# A nanobody against a Fur family regulator

A tyrosine on one of the target's loops marks this binding site. Nearby runs a short strand bearing a lysine, a phenylalanine and an aspartate, with prolines on either side. The target is a Fur family peroxide stress response transcriptional regulator from Aminicella lysinilytica, and the binder is a nanobody. Every structure and outcome here is a computed prediction, and none comes from an assay.

Target sequence: MTGGMISLKIRNSQQRNLIAGIMKDNYDHPTADEIYELSRIKEPAISRGTVYRNLNQLVEMGEISKLTMPVGPDHFDCREQNHYHFLCRKCHKVFDTPLEYDDSLNVAPGSMEGFRIEGHRLLLVGLCPQCAGIEKNN

Starting nanobody: QVQLVETGGGLVQPGGSLRLSCTASGFSIAFGAATWYRQAPGKQRELVAVINSSGSRTNYTDSVRGRFTISRDNTKNMVYLQMNSLKPEDTAVYYCNVRPFDSWGQGTQVTVSS

The two are predicted to dock like this:
């Protein structure tokens, strides 16, 4: 009887569902550490390693996206929708933008012969209204 | 100045309806998801409803699903909560928030009693 293997599969599914649920119900762009802290509310004994492994698995499966940042930690987006982001360089928060995604940038021009474009990303970097207001007052 | 102002609360009988509004200034709500929270006396603030930045996806806590509707108007910089079939347990101060901002307004009191 393989009862231990069945129990292990159930435990893995429960941990994946926890992480996926946190991402599904959170429409901002959390860091891995933020997701870990949220996970601990429901499962206090969960390890960082478990959270990071499940996040990487969800990214590999295409269910979420990793948003690599030029400064500060990477962030995660609950679904890869073709849209653009804004990074505040001071507080490191990541915002959506209302900019329309430009699919024409995924079409390789003749000067890029032999290259296959699989997508693009646009990241605006600057100060969010809250951080910009603080700098104005100084 | 980043600011959120909640309005539309009041005293209503069980089974009644209210429409809450959240007016944002100093930033565009189009840059993030919007959330309504509520806090009853002596309790922690709890999530009520969430809507993504484009308005295409929503989610609700189980106790309000089917009775409350969150919506947004990005051109007017406003978020709404339509509350139908109100119950005494819905009594709370209601707050809106637009993520990832950490700003909170004063909230608006909703009281459901006969």
């Amino acid at each position: 009887m393989t009862g231990g293997m069945i129990s292990l599969k159930i435990r893995n599914s429960q941990q994946r569902n926890l992480i996926a649920g946190i991402m599904k119900d959170n429409y901002d762009h959390p860091t891995a550490d933020e997701i870990y802290e949220l996970s601990r509310i429901k499962e206090p004994a969960i390890s960082r390693g478990t959270v990071y492994r499940n996040l990487n698995q969800l990214v590999e499966m295409g269910e979420i996206s990793k948003l690599t940042m030029p400064v500060g930690p990477d962030h995660f987006d609950c679904r890869e929708q073709n849209h653009y982001h804004f990074l505040c360089r001071k507080c490191h928060k990541v915002f959506d933008t209302p900019l329309e995604y430009d699919d024409s940038l995924n079409v390789a021009p003749g000067s890029m012969e032999g290259f296959r474009i699989e997508g693009h990303r646009l990241l605006l970097v600057g100060l969010c209204p809250q951080c910009a207001g603080i700098e104005k007052n100084n | 100045q980043v600011q959120l102002v909640e309005t539309g609360g009041g005293l209503v009988q069980p089974g009644g309806s209210l429409r809450l509004s959240c007016t944002a200034s100093g930033f565009s709500i189009a840059f993030g998801a919007a959330t309504w929270y509520r806090q009853a006396p002596g309790k922690q603030r709890e999530l009520v409803a969430v809507i993504n930045s484009s308005g295409s996806r929503t989610n609700y806590t189980d106790s309000v699903r089917g009775r409350f509707t969150i919506s947004r108007d990005n051109t007017k910089n406003m978020v709404y909560l339509q509350m139908n079939s109100l119950k005494p347990e819905d009594t709370a101060v209601y707050y809106c928030n637009v993520r990832p901002f950490d700003s909170w307004g004063q909230g608006t009191q909703v009281t459901v009693s006969s």

Numbering is sequential along each chain and follows no antibody scheme. That tyrosine is the target's Tyr27, and the strand spans its Lys93 to Asp96. Each variant is built on, and compared with, the best design so far, called the template.

## The tyrosine loop and the strand

The first variant changes the binder's valine 50 to proline and threonine 58 to methionine, both in CDR2. Val50 rests against the target's Tyr27, while Thr58 has no lasting contact. The variant's predicted affinity for the target increases, and it becomes the template.

Pro50 still lies against Tyr27, and Met58 just grazes it. A compact, nonpolar proline plausibly suits the aromatic ring, but the contacts change little and neither substitution can be credited alone.

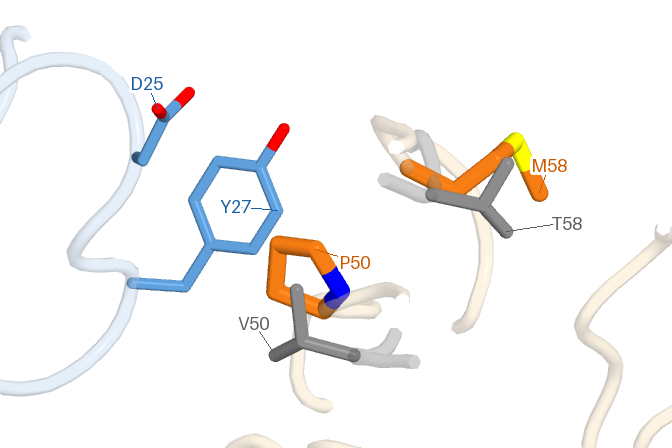
Valine 50 to proline and threonine 58 to methionine near the target's Asp25 and Tyr27, with old side chains gray, new ones orange and target residues blue. These views use one predicted model apiece and draw its polar contacts as dashes; a bond that most other predictions lack is treated as absent in the text.

Next, the binder's phenylalanine 31 in CDR1 and phenylalanine 101 in CDR3 both change to isoleucine. Both touch the target's Phe95. Phe31 also covers Thr97 and Pro98 and makes a backbone-to-backbone hydrogen bond with Asp96. Upon these substitutions, the complex is predicted to form far less readily.

No reliable binding arrangement emerges. Isoleucine is hydrophobic too, but it branches near the backbone and may not replace a broad, flat ring at one or both positions.

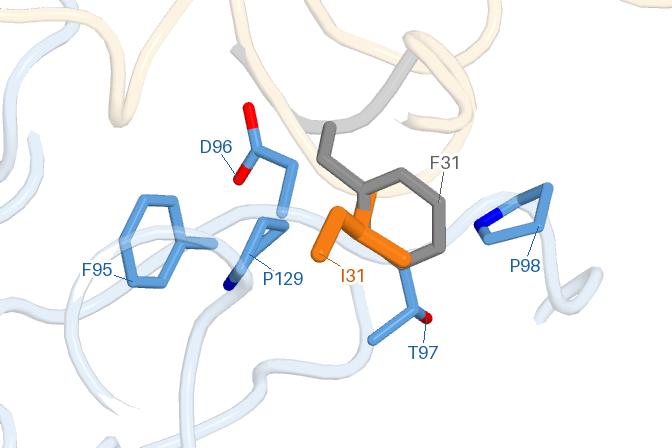
Phenylalanine 31 to isoleucine, with the target's Phe95, Asp96, Thr97 and Pro98.

## CDR2 and its neighbors

Another variant changes the binder's asparagine 52 to glutamine. In the template, Asn52 touches the target's Tyr27 and Glu80 and hydrogen-bonds to the latter. As a result of the substitution, predicted affinity falls sharply.

The model cannot place this binder with confidence. Glutamine keeps the amide and adds just one methylene group, which suggests that side-chain length matters here.

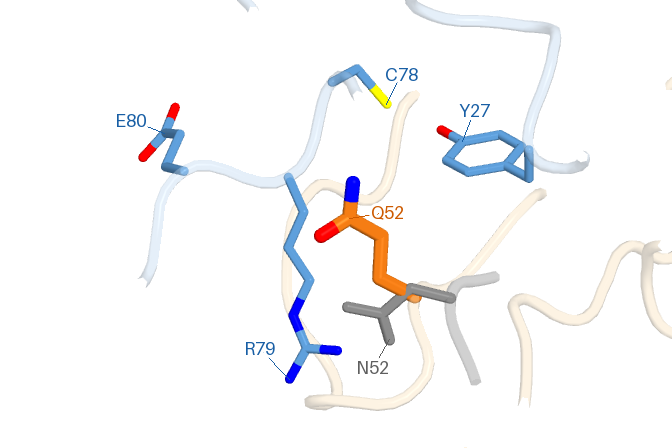
Asparagine 52 to glutamine, with the target's Tyr27, Arg79 and Glu80.

Now the binder's proline 50, which lies against the target's Tyr27, changes to glutamine. In summary, this substitution is a predicted setback, and Pro50 stays.

Gln50 still reaches Tyr27, so the contacts alone do not explain the decline. A flexible, polar chain may be a poorer partner for the ring than a compact, nonpolar one.

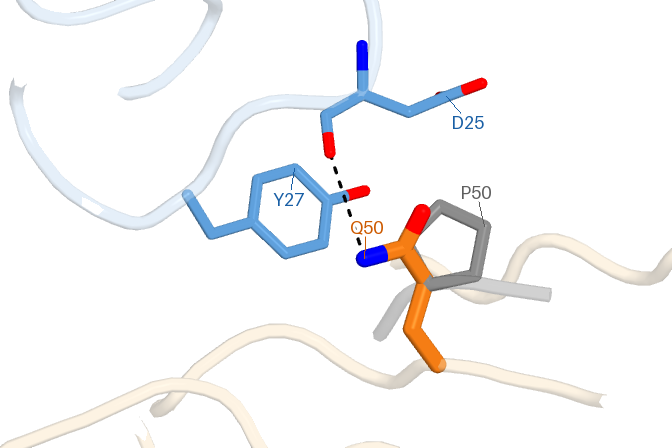
Proline 50 to glutamine, with the target's Asp25 and Tyr27.

The next variant changes the binder's serine 53 to arginine and arginine 57 to isoleucine. Ser53 touches and hydrogen-bonds to the target's Asp96, and Arg57 lies along Tyr27 and Glu80. With this pair, the binder may well bind much less avidly, according to the prediction.

Its placement becomes uncertain. An arginine near Asp96 might seem a good charge match, but the variant also removes a positive charge beside Glu80, and the two effects cannot be separated.

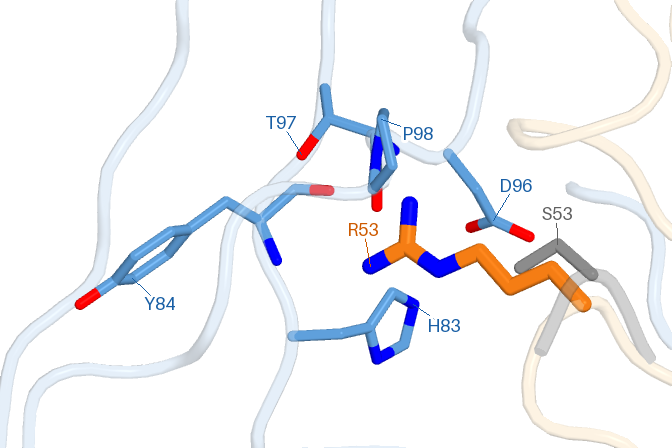
Serine 53 to arginine, laid onto the template's pose, with the target's His83, Asp96 and Thr97.

The binder's proline 50 then changes to glycine, together with aspartate 102 to glutamine in CDR3. Pro50 meets the target's Tyr27, whereas Asp102 only brushes Lys93. This variant's computed affinity for the target decreases steeply.

There is no dependable model of the complex. Glycine offers Tyr27 no side chain and loosens the backbone, while glutamine removes a negative charge near Lys93. Either could contribute.

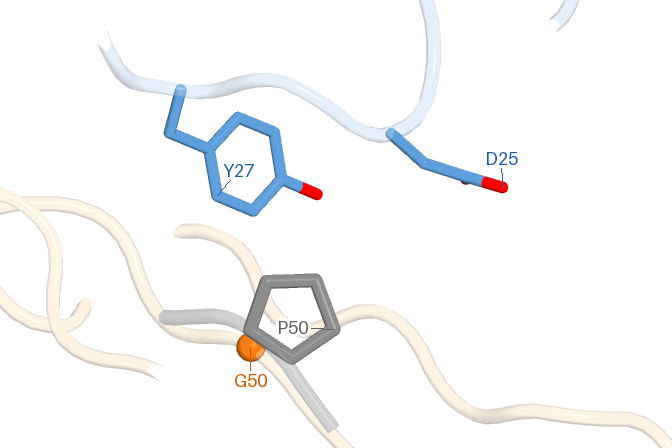
Proline 50 to glycine, laid onto the template's pose, with the target's Asp25 and Tyr27.

In the following variant, the binder's serine 53 changes to tyrosine. The small serine touches only the target's Asp96, to which it hydrogen-bonds. Upon this substitution, the complex is predicted to form more readily, and the variant becomes the template.

Tyr53 gives up the hydrogen bond but lies against the target's His83, Asp96 and Thr97. The broader surface covered by the ring probably outweighs the lost bond.

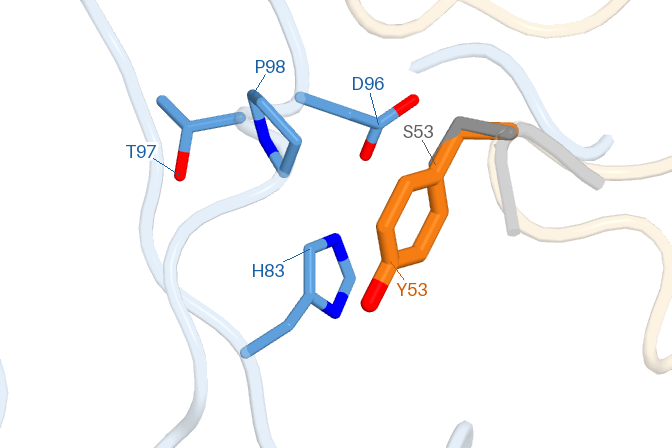
Serine 53 to tyrosine, with the target's His83, Asp96, Thr97 and Pro98.

Further along CDR2, the binder's asparagine 59 changes to histidine. Asn59 hydrogen-bonds to the target's Asp25. After the substitution, predicted affinity holds about steady, and the template keeps Asn59.

His59 also bonds to Asp25. Both side chains can donate a hydrogen bond to a carboxylate, which likely makes them interchangeable here.

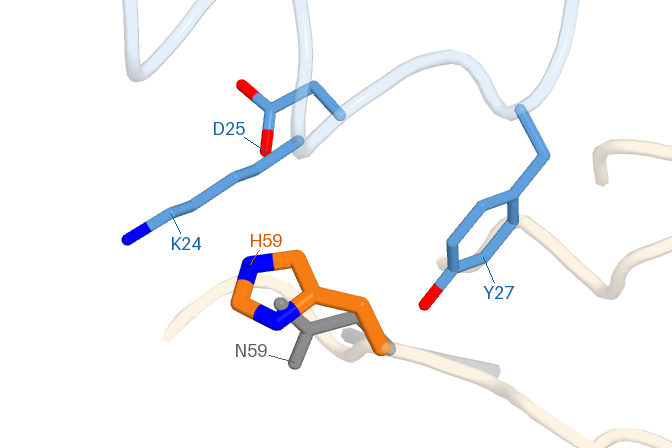
Asparagine 59 to histidine, with the target's Lys24, Asp25 and Tyr27.

## CDR3 beside Phe95 and Pro129

Here the binder's phenylalanine 101 changes to leucine and serine 103 to alanine. Phe101 sits against the target's Phe95 and Pro129, and Ser103 makes no stable contact. Taken together, the substitutions are a predicted improvement, and both join the template.

Leu101 keeps both partners and adds the target's Cys128, while Ala103 stays clear of the target. Elsewhere, the binder's Phe27 gains contact with Pro129 and its Phe31 with Asp96, although its Asp102 loses a salt bridge to Lys93. Leucine may let the neighboring loops settle more closely, but its share is not isolated. Position 101 evidently needs no aromatic ring, which shifts suspicion for the double isoleucine result toward position 31.

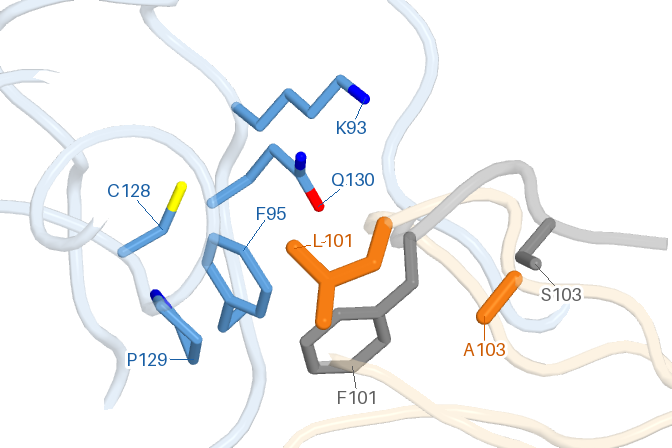
Phenylalanine 101 to leucine and serine 103 to alanine, with the target's Lys93, Phe95, Cys128 and Pro129.

## Across the strand and the Tyr27 and Arg79 loops

The next variant changes the binder's glycine 32 to threonine and arginine 57 to leucine. Gly32 lightly touches the target's Asp96. In this template, Arg57 lies against Tyr27 and hydrogen-bonds to the backbone of Arg79. With these substitutions, the binder is expected to bind far less avidly.

The model finds no convincing fit. Leucine's side chain cannot make arginine's hydrogen bond, and threonine may crowd the strand, so there are two possible causes.

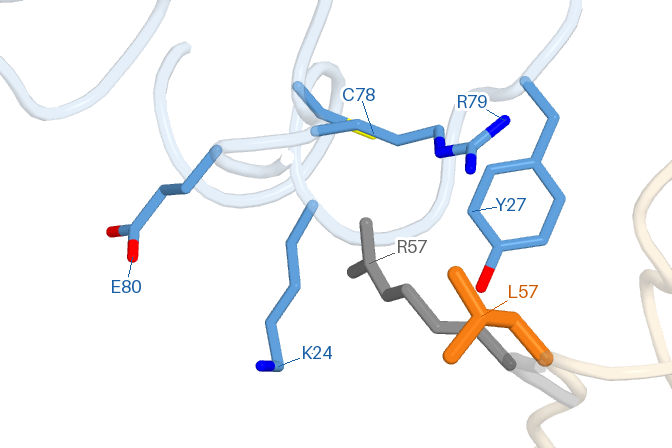
Arginine 57 to leucine, with the target's Tyr27, Arg79 and Glu80.

Along the strand, the binder's phenylalanine 31 changes to asparagine and proline 100 to tryptophan. Phe31 spans the target's Phe95 through Pro98 and keeps its backbone bond to Asp96. Pro100 touches Lys93 and Phe95, and its backbone hydrogen-bonds to Lys93. The variant's modelled affinity drops greatly.

No trustworthy complex results. Asparagine gives up much nonpolar surface and tryptophan may be too bulky, so either could disturb the backbone bonds along the strand.

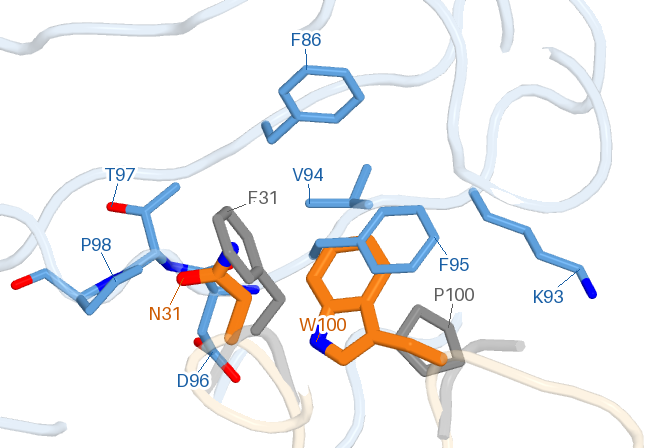
Proline 100 to tryptophan and phenylalanine 31 to asparagine, laid onto the template's pose, with the target's Lys93 through Pro98.

Another pair changes the binder's arginine 57 to tyrosine and arginine 99 to lysine. Arg57 bridges the target's Tyr27 and the Arg79 backbone, while Arg99 rests on Asp28. Upon these substitutions, the computed complex forms much less readily.

The binder's position is again unresolved. Lysine preserves the charge near Asp28, so the loss of Arg57 looks the likelier cause, though this pair cannot establish that.

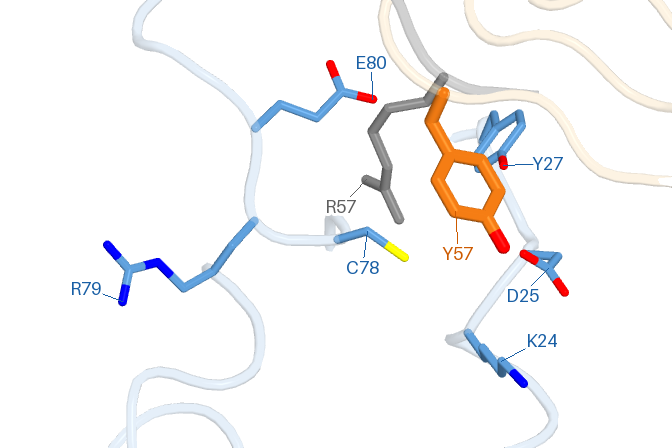
Arginine 57 to tyrosine, laid onto the template's pose, with the target's Tyr27, Arg79 and Glu80.

The binder's arginine 57 now changes to threonine on its own. The contacts in question are again those with the target's Tyr27 and the Arg79 backbone. As a result, predicted affinity decreases severely.

No credible arrangement is found, so replacing Arg57 can be enough by itself. Isoleucine, leucine, tyrosine and threonine all lack arginine's long, positively charged, hydrogen-bond-donating chain, which could explain all four outcomes.

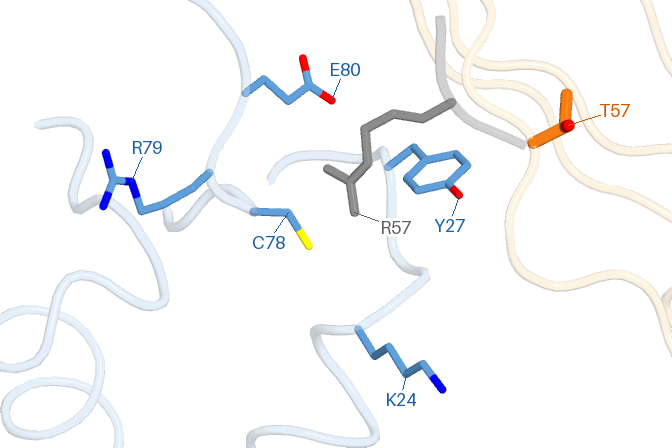
Arginine 57 to threonine, laid onto the template's pose, with the target's Tyr27, Arg79 and Glu80.

Next, the binder's phenylalanine 31 changes to glutamate and methionine 58 to tyrosine. Phe31 covers the target's Phe95 through Pro98, and Met58 only skims Tyr27. Overall, the pair is a major predicted setback.

The model gives no secure placement. Glutamate would bring negative charge onto a largely nonpolar patch beside the target's Asp96. Loss of the ring fits all three variants at position 31, although each carries a second substitution.

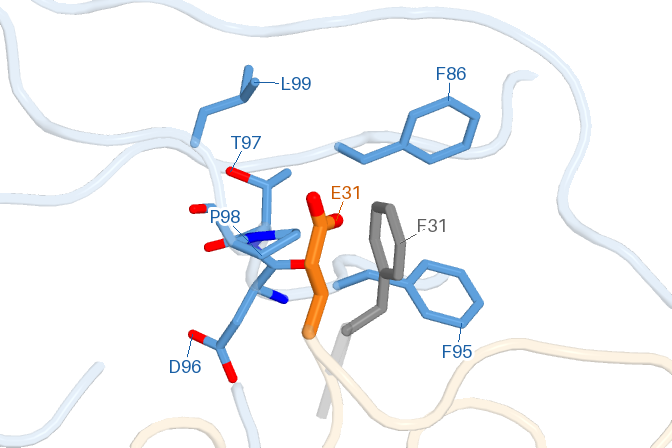
Phenylalanine 31 to glutamate, laid onto the template's pose, with the target's Phe95, Asp96, Thr97 and Pro98.

A further variant changes the binder's glycine 26 to isoleucine and asparagine 52 to glutamate. Gly26 has a faint contact with the target's Pro129, and Asn52 lies against Tyr27. With this pair, the prediction is that the binder binds much less avidly.

The complex cannot be modelled confidently. Like glutamine, glutamate is longer than asparagine, and it also adds negative charge near the target's Glu80. Isoleucine may separately strain CDR1.

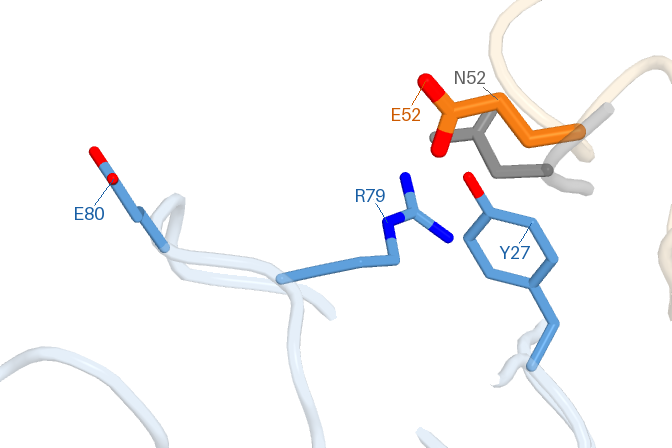
Asparagine 52 to glutamate, with the target's Tyr27, Arg79 and Glu80.

## The whole interface

The best design carries Pro50, Tyr53, Met58, Leu101 and Ala103. It is predicted to bind far better than the starting nanobody, with moderate confidence in the modelled interface.

Final nanobody: QVQLVETGGGLVQPGGSLRLSCTASGFSIAFGAATWYRQAPGKQRELVAPINYSGSRMNYTDSVRGRFTISRDNTKNMVYLQMNSLKPEDTAVYYCNVRPLDAWGQGTQVTVSS

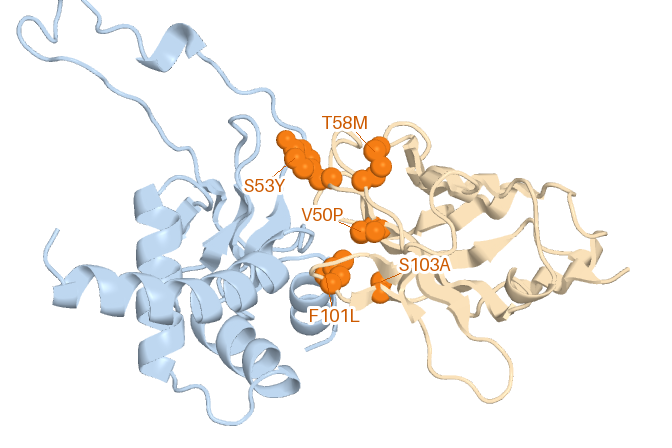
The final complex, with the target pale blue, the binder pale orange and side chains that differ from the start shown as orange spheres.

Around the target's Tyr27, the predictions favor a compact, nonpolar residue such as proline at binder position 50, the short asparagine at 52, and arginine at 57 reaching the target's Arg79 backbone. Either asparagine or histidine at 59 can bond to the target's Asp25.

Along the strand, they favor keeping the binder's Phe31 and Pro100, whose backbones bond to the target's Asp96 and Lys93, though neither is tested alone. They also favor tyrosine at 53 against the target's His83, Asp96 and Thr97, and a hydrophobic residue at 101 against Phe95 and Pro129, where leucine accompanied by Ala103 does best.

The predictions argue most directly against replacing Arg57, lengthening Asn52 or putting a long, polar chain at 50. With less certainty, they also disfavor giving up the aromatic ring at 31.